User: The target is a type II toxin-antitoxin system VapC family toxin from Actinomycetes.

Target sequence: MTGLLLDTHVVLWLLDGSPRLGERARERITAGEVVFFSGASAWEMSIKANLGKLALPADLDEVIERSGLRDLPVTRRHALASGHTVLPHRDPFDAILVAQATAERLTLLTADEKLLSALPGAVDATR

Starting nanobody, numbered sequentially: QVQLQESGGGLVQAGGSLRLSCAASGTIYLPLIMGWYRQAPGKERELVASISVLGTTNYADSVKGRFTISRDNAKNTVYLQMNSLKPEDTAVYYCAVAFRVPGGGGERYYYWGQGTQVTVSS

This is the structural model for those sequences.
Amino acid sequence: MTGLLLDTHVVLWLLDGSPRLGERARERITAGEVVFFSGASAWEMSIKANLGKLALPADLDEVIERSGLRDLPVTRRHALASGHTVLPHRDPFDAILVAQATAERLTLLTADEKLLSALPGAVDATR
Amino acid sequence: QVQLQESGGGLVQAGGSLRLSCAASGTIYLPLIMGWYRQAPGKERELVASISVLGTTNYADSVKGRFTISRDNAKNTVYLQMNSLKPEDTAVYYCAVAFRVPGGGGERYYYWGQGTQVTVSS
Repeated sequence: MTGLLLDTHVVLWLLDGSPRLGERARERITAGEVVFFSGASAWEMSIKANLGKLALPADLDEVIERSGLRDLPVTRRHALASGHTVLPHRDPFDAILVAQATAERLTLLTADEKLLSALPGAVDATR
Repeated sequence: QVQLQESGGGLVQAGGSLRLSCAASGTIYLPLIMGWYRQAPGKERELVASISVLGTTNYADSVKGRFTISRDNAKNTVYLQMNSLKPEDTAVYYCAVAFRVPGGGGERYYYWGQGTQVTVSS
């Protein structure tokens, strides 16, 4: 499967029109590949919103779907594979995203330098 | 095909107010960014205000505090409330929208309205 998986911050930057999202990353996101939004990112966003760290629209699910992003559910296979991920910061959401990108043969777009260093196929979202 | 329907322009005295509207139709997708640009004769088109699908706004310095952008995602519509209008605000105002559509490419703002004239008399 050819496609892009956006990490949680990249999804937010895309939806906000943030200049933090690099021009080449933006062009790639709009070029025609399928772009996935993970259930792990939805979960992380829900947690941050509950903690008051993120303001989300009341109808986020519809906003994501109508923004042209494809749903990527977290499966048992993804969850079990995420336990084998060697990440410097051991963020469980990042571990799931890496496991999903690997299992589904997707290109992960991220700005996290540790993920970019650890996962050769990942693409820098700031460029 | 995406179509933009602009309304609300016209002639107004300095200090007055106008409200511009722009509705996007012909698509199931929400614009990620909706905005208003303006172009006065002999000048380049400039951003006036923009609003993201998450509600984040951006304003030109010349309109901050006087103009308010908002959007209604259910109606696929963006509004520009223009208060305390000045003769310098006289321009053609263009609605612009950008989508993320599977298979789509190109410029950040894919679609432009035909423009609506705003004239502020002294």

All structures and binding changes here are computed predictions, not laboratory measurements.

The first round makes binder edits I28→E and L54→R. I28 in CDR1 hydrogen-bonds through its backbone to target R66, and L54 in CDR2 rests against target L15, D16 and P57. Does this improve binding?

Reply: No, a large regression is predicted, and no reliable binding arrangement emerges. Arginine may suit the largely nonpolar L15/P57 patch poorly, though either edit could be responsible.

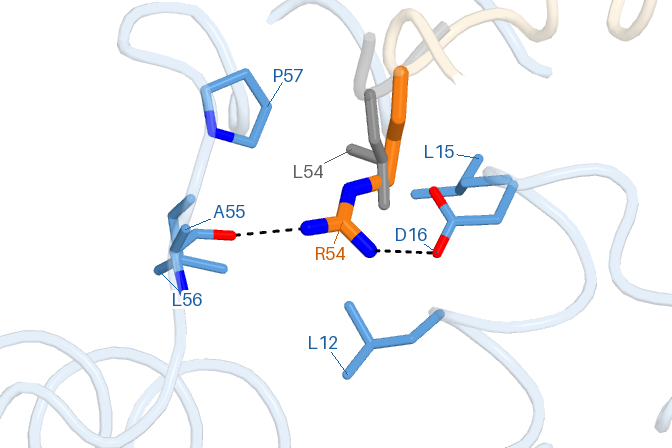
L54→R near target L15, D16 and P57, with old side chains gray, new ones orange and target residues blue. Throughout, dashed lines are the polar contacts of just the one model drawn; the text counts only contacts that most of the models share.

User: What's the verdict on L32→I with R108→L? L32 in CDR1 contacts target L14 and S67, while R108 in CDR3 has no lasting partner.

Reply: Unfavourable, with weaker predicted binding. I32 meets target L15 instead, L108 stays unengaged, and binder R100 loses its hydrogen bond to target E33. Altered packing may contribute, but neither edit is tested alone.

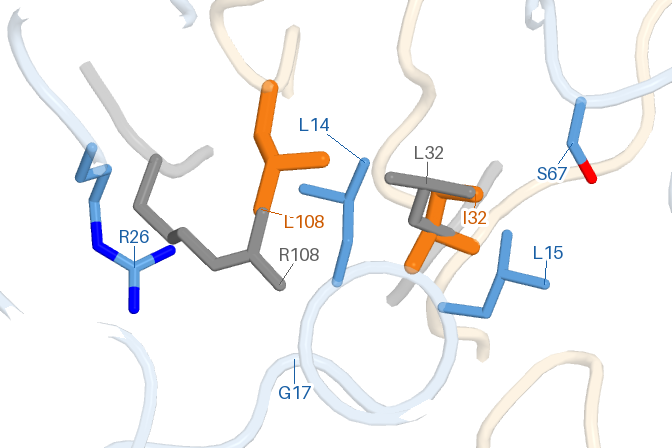
L32→I and R108→L, with target L14, L15 and S67.

User: How do T56→G and G105→I affect recognition? T56 in CDR2 hydrogen-bonds to target D16, and G105 in CDR3 makes no stable contact.

Reply: Predicted recognition suffers. G56 only grazes D16, and I105 finds no partner. Removing the hydroxyl that bonds to the aspartate is a plausible cause.

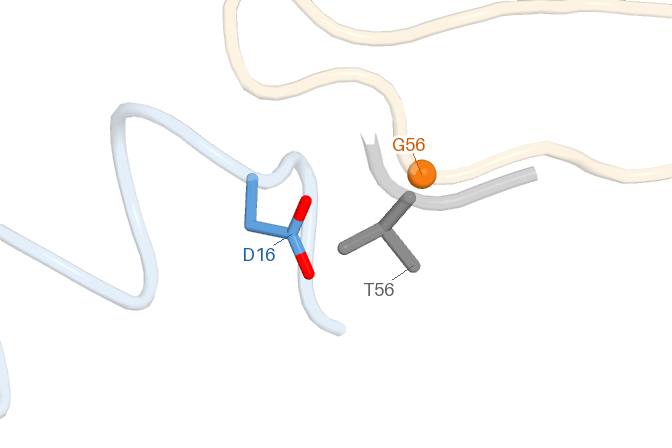
T56→G beside target D16.

User: Is Y29→H with G105→L an improvement or a regression? Y29 in CDR1 lies against target R66 and G68, and G105 is unengaged.

Reply: A predicted regression. H29 only brushes R66, and L105 remains free. The binder shifts, gaining a framework hydrogen bond to R66 but losing CDR3 contacts with target E33, V35 and G68. Tyrosine's larger ring may help seat it.

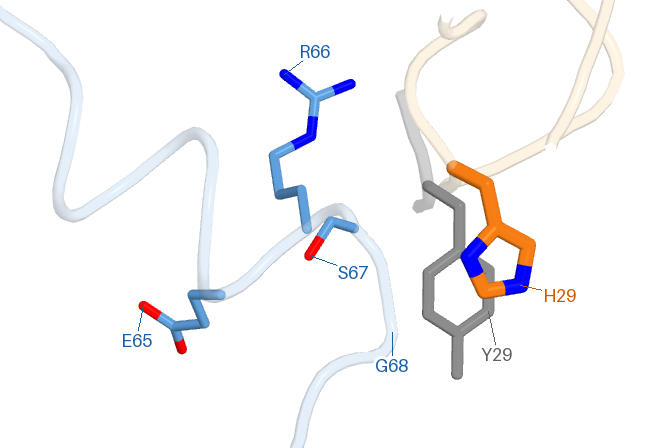
Y29→H near target R66 and G68.

User: Are I28→P, V53→I and G103→Y together beneficial, detrimental or neutral? I28's backbone bonds to target R66, V53 in CDR2 contacts target L15 and V63, and G103 in CDR3 skims target G32.

Reply: Neutral in the prediction, so the baseline stays. P28 and I53 preserve the old contacts, which may explain the tolerance. Y103 has no steady partner, and CDR3 loses some contact with target E33 and G68.

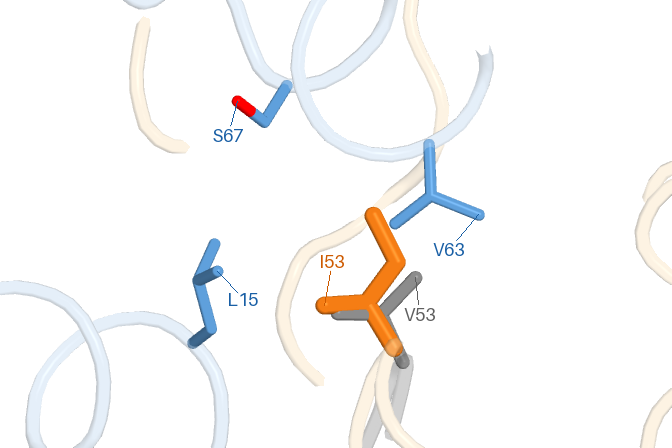
V53→I with target L15, V63 and S67.

User: Do T56→S, V101→G and Y109→N improve binding? T56 bonds to target D16, while V101 and Y109 in CDR3 have no lasting contacts.

Reply: Yes, an improvement is predicted, and all three enter the baseline. S56 keeps the D16 bond, while G101 and N109 graze target T30. Binder R100 gains packing against target I29 and L69, though contacts elsewhere with G17 and G68 lapse. Glycine's flexibility may help CDR3 settle.

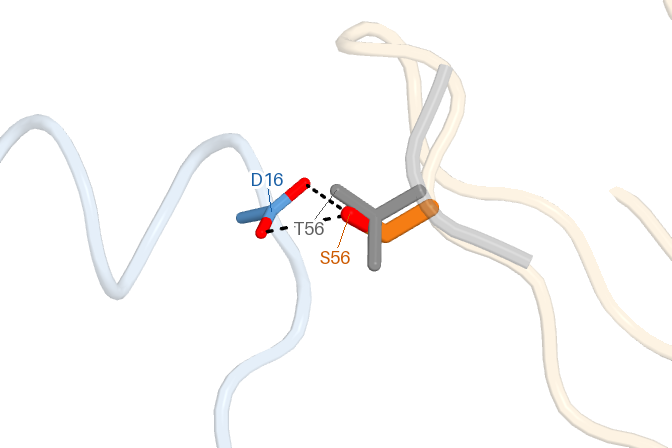
T56→S beside target D16.

User: What's the verdict on L32→Q, S56→Y and N109→V? L32 contacts target L14 and S67, S56 bonds to target D16, and N109 brushes target T30.

Reply: Strongly unfavourable in the prediction, with no dependable placement of the binder. Polar glutamine beside L14 or bulky tyrosine at D16 could be responsible.

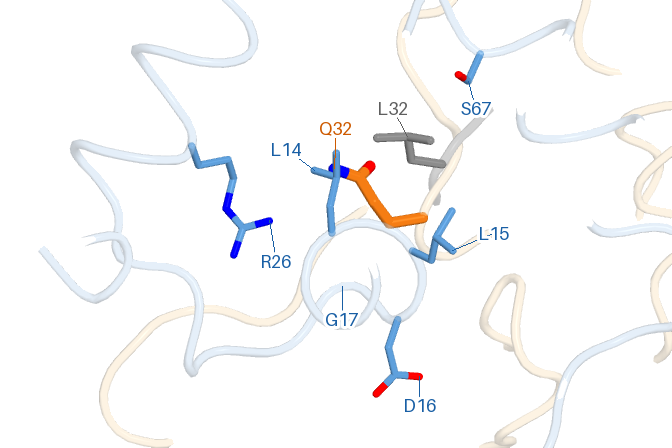
L32→Q near target L14, L15 and S67.

User: What do V53→F and R100→S do to recognition? V53 touches target L15 and V63. R100 in CDR3 lies against target I29, V35 and L69 and bonds to the I29 and G68 backbones.

Reply: Predicted recognition suffers greatly. The binder moves, with F53 adding target S67 and a backbone bond to L15, and S100 bonding to target R26. Serine probably cannot cover the hydrophobic patch that arginine's long stem reached.

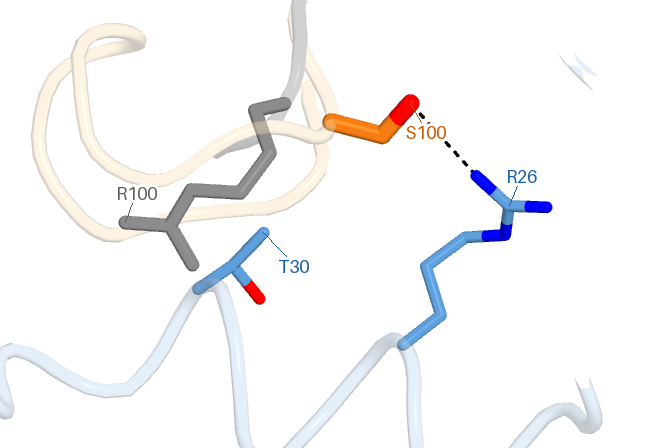
R100→S near target R26 and T30, with the old binder superimposed on the new pose.

User: Are S56→G, G101→D and G103→E an improvement or a regression? S56 bonds to target D16, and the glycines skim target T30 and G32.

Reply: A large predicted regression. G56 loses the D16 bond, neither acid finds a partner, and contacts with target P57 and L69 disappear. Negative charge near target E27 and E33 may compound the lost bond.

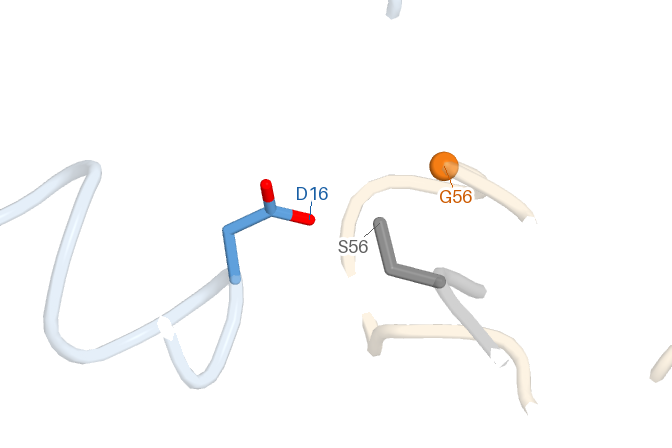
S56→G beside target D16.

User: Choose a label for L54→T, S56→Y and R100→I. L54 contacts target L15, D16 and P57, S56 bonds to D16, and R100 covers target I29, V35 and L69.

Reply: Strongly detrimental, as modelled. The binder shifts, and although T54 bonds to L15 and D16, both Y56 and binder S52 lack the earlier bonds to D16. I100 reaches I29 and L69 but misses V35. Disruption around D16 may be the main cost.

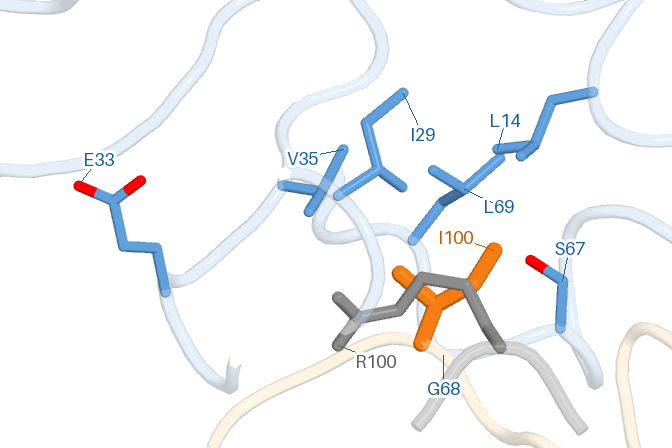
R100→I with target I29, V35 and L69.

User: Does S52→A with R100→V improve binding? S52 in CDR2 bonds to target D16, and R100 has its packing and backbone bonds around target I29 and G68.

Reply: Yes, predicted binding improves, and both edits join the baseline. V100 covers target I29, V35 and L69 without arginine's hydrogen bonds, suggesting that a compact nonpolar group suffices. A52 only grazes the target, but binder L54 and S56 gain bonds to the L15 and D16 backbones.

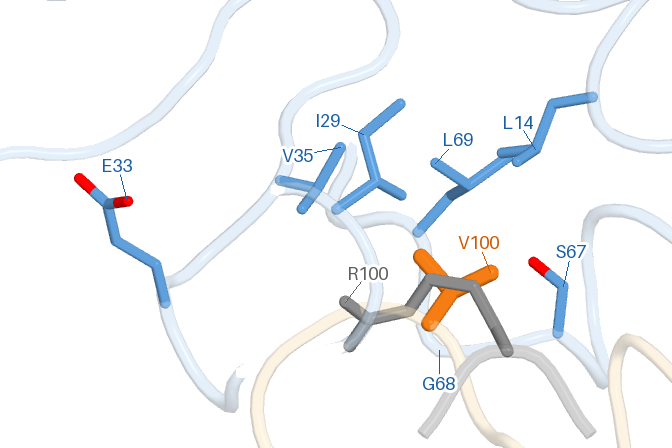
R100→V with target I29, V35 and L69.

User: What's the verdict on L30→S, A52→F and S56→R? L30 in CDR1 contacts target V63 and R66, with a backbone bond to R66. A52 skims target L15 to G17, and S56 bonds to D16.

Reply: Favourable: predicted binding improves, making this the baseline. S30 keeps the backbone bond and adds another hydrogen bond to R66. F52 lies against target D16, G17 and R26. R56 forms a salt bridge with D16 and bonds to the D16 and G17 backbones. Charge pairing and fuller packing plausibly share the credit.

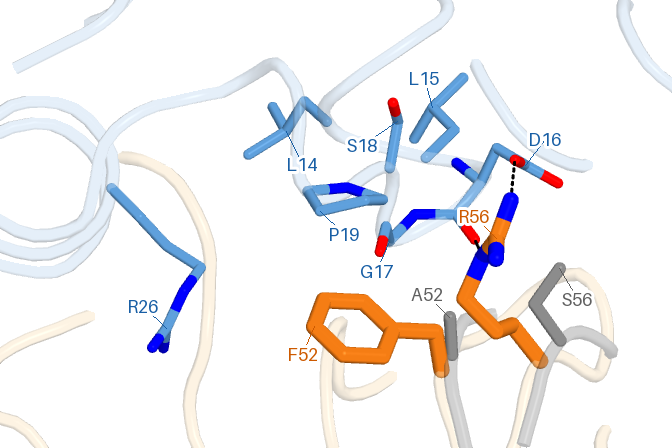
S56→R and A52→F around target D16, G17 and R26.

User: How do Y29→F, I33→M and L54→I affect recognition? Y29 contacts target G68, I33 in CDR1 brushes target R26, and L54 covers target L15, D16, P57 and V63.

Reply: Predicted recognition suffers badly, with no trustworthy binding geometry. The edits are conservative, so leucine's exact shape or tyrosine's hydroxyl may matter, but the contacts cannot settle it.

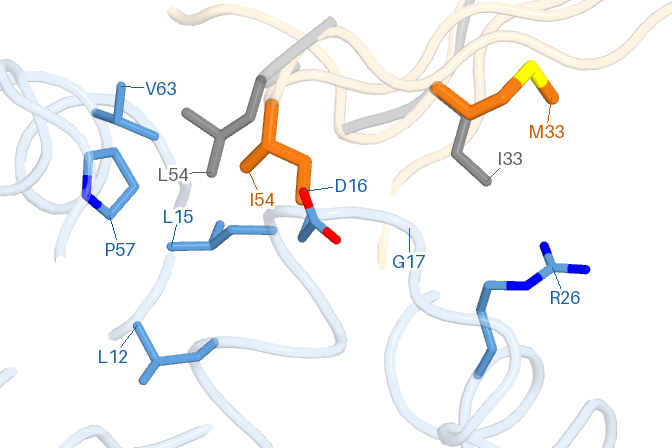
L54→I and I33→M near target L15, P57 and R26, with the variant overlaid on the earlier pose.

User: Is R56→T with G101→S an improvement or a regression? R56 forms the salt bridge with target D16, and G101 shares a backbone bond with target I29.

Reply: A large regression in the prediction. T56 still bonds to D16 but cannot pair charges. S101 turns to target G32, and CDR3 loses its bonds to target E27, I29 and T30. Both losses probably matter.

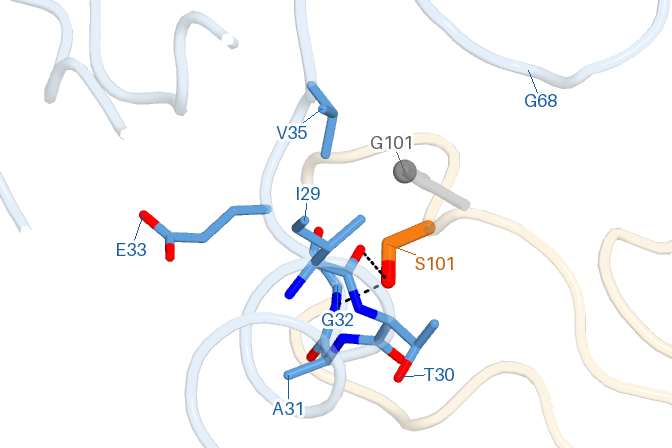
G101→S near target I29, T30 and G32.

User: Which label fits S30→Y, F99→N and V100→W? S30 bonds to target R66, F99 in CDR3 grazes target I29 and T30, and V100 nestles among target L14, I29, V35 and L69.

Reply: Strongly detrimental, by prediction. The binder shifts, and although Y30 bonds to target E62, N99 is unengaged and W100 only brushes T30. Framework bonds to R66 also go. Tryptophan is probably too large for valine's site.

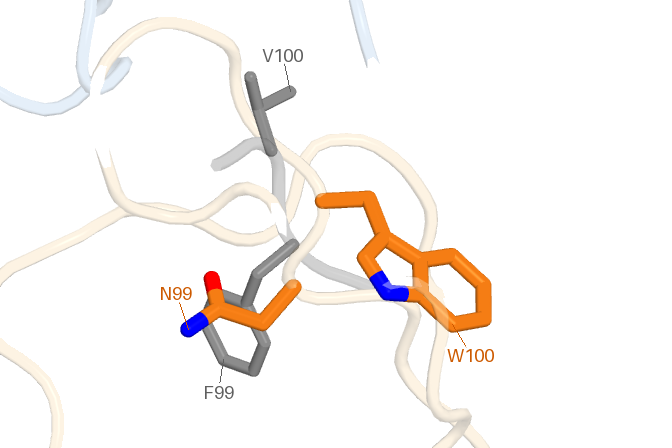
V100→W and F99→N, with the old binder overlaid on the new pose and no target residue near enough to draw.

User: Does L32→I with F52→W improve binding? L32 contacts target L14 and L15, and F52 contacts target D16, G17 and R26.

Reply: No, predicted binding is neither better nor worse, and the baseline stands. I32 keeps both leucines, while W52 trades D16 for L14. Either aromatic ring seems able to cover this surface.

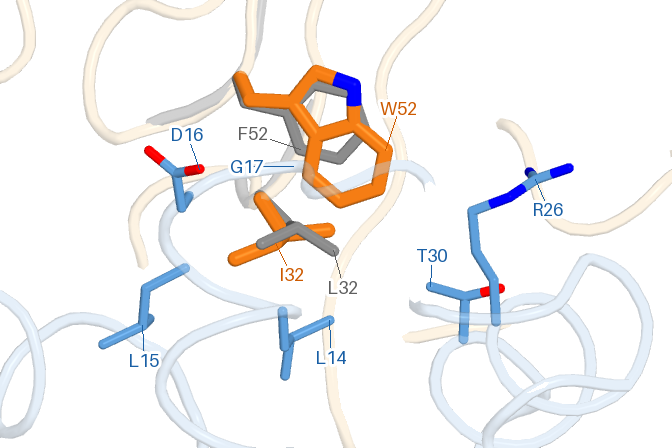
F52→W and L32→I near target L14, L15, G17 and R26.

User: What's the verdict on S30→R, G101→E and G104→T? S30 bonds to target R66, G101 bonds to target I29, and G104 in CDR3 skims target T30 to G32.

Reply: Very unfavourable, with much weaker predicted binding. R30 forms a salt bridge with target E62 but sits near positively charged R66, which loses its bonds to the binder framework. E101 gives up the I29 bond, and T104 has no stable contact. Repulsion and a less adaptable CDR3 may both contribute.

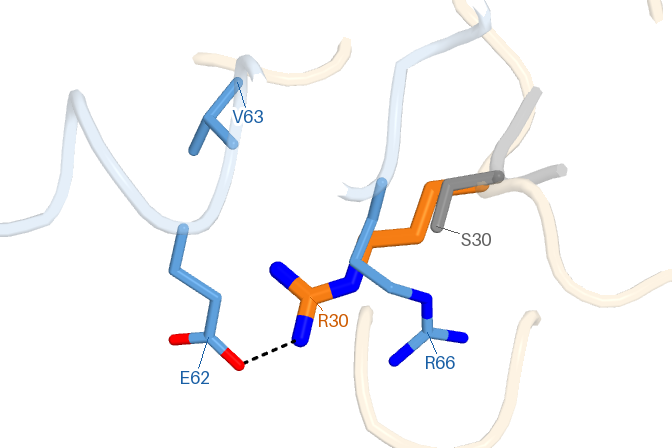
S30→R with target E62, V63 and R66.

User: How do L32→I, G104→Y and N109→L affect recognition? L32 contacts target L14 and L15, G104 skims target T30 to G32, and N109 touches target T30 and A31 while bonding to the E27 backbone.

Reply: Predicted recognition suffers sharply. I32 keeps only L14, Y104 is unengaged, and L109 retains the packing without the E27 bond. Binder G105 also loses its bond to T30. Since I32 is tolerated alongside W52, the CDR3 edits are likelier causes.

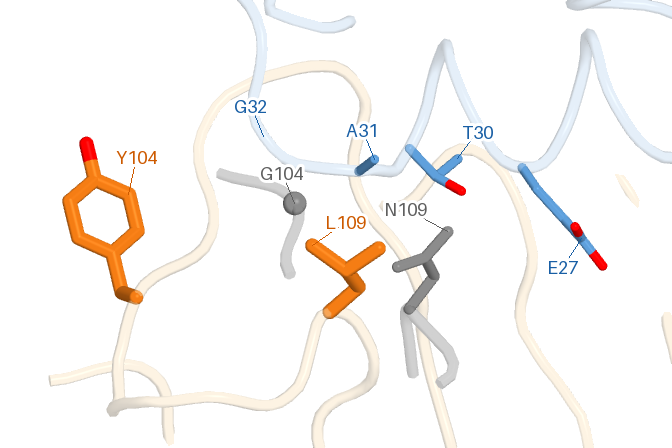
N109→L and G104→Y near target E27, T30, A31 and G32.

User: Which design is best overall, and what does this target want?

Reply: The best carries L30→S, S52→F, T56→R, R100→V, V101→G and Y109→N. It is predicted to bind far better than the start, with a confidently modelled interface.

Final sequence: QVQLQESGGGLVQAGGSLRLSCAASGTIYSPLIMGWYRQAPGKERELVASIFVLGRTNYADSVKGRFTISRDNAKNTVYLQMNSLKPEDTAVYYCAVAFVGPGGGGERNYYWGQGTQVTVSS

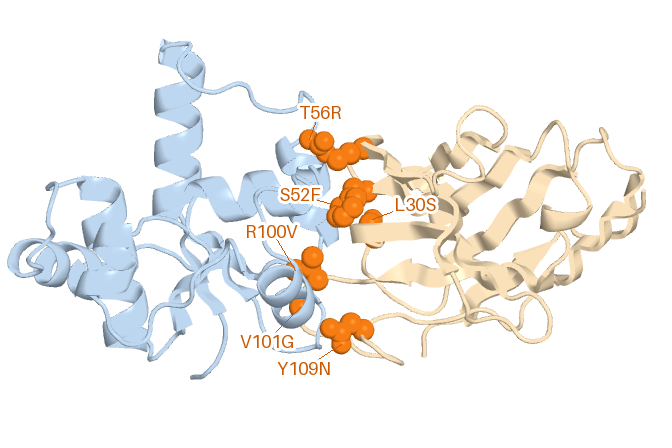
The final complex, with the target pale blue, the binder pale orange and side chains that differ from the start as orange spheres.

Because edits come in groups, individual preferences remain inferences. Around target L14 to G17, the predictions favor nonpolar side chains at binder 32 and 53, leucine at 54, an aromatic ring at 52 and arginine at 56 to pair with D16. Target R66 suits a small hydrogen-bonding serine at binder 30, supported by framework N73 and N76, with Y29 retained against target G68.

In CDR3, they favor a compact valine at 100 for target L14, I29, V35 and L69. Glycines at 101 and 105 and asparagine at 109 supply hydrogen bonds along target E27 to T30.

The predictions argue against glycine or tyrosine at binder 56, arginine at 30 beside target R66, tryptophan or serine at 100, and acidic or bulky replacements for the glycines at 101 and 104.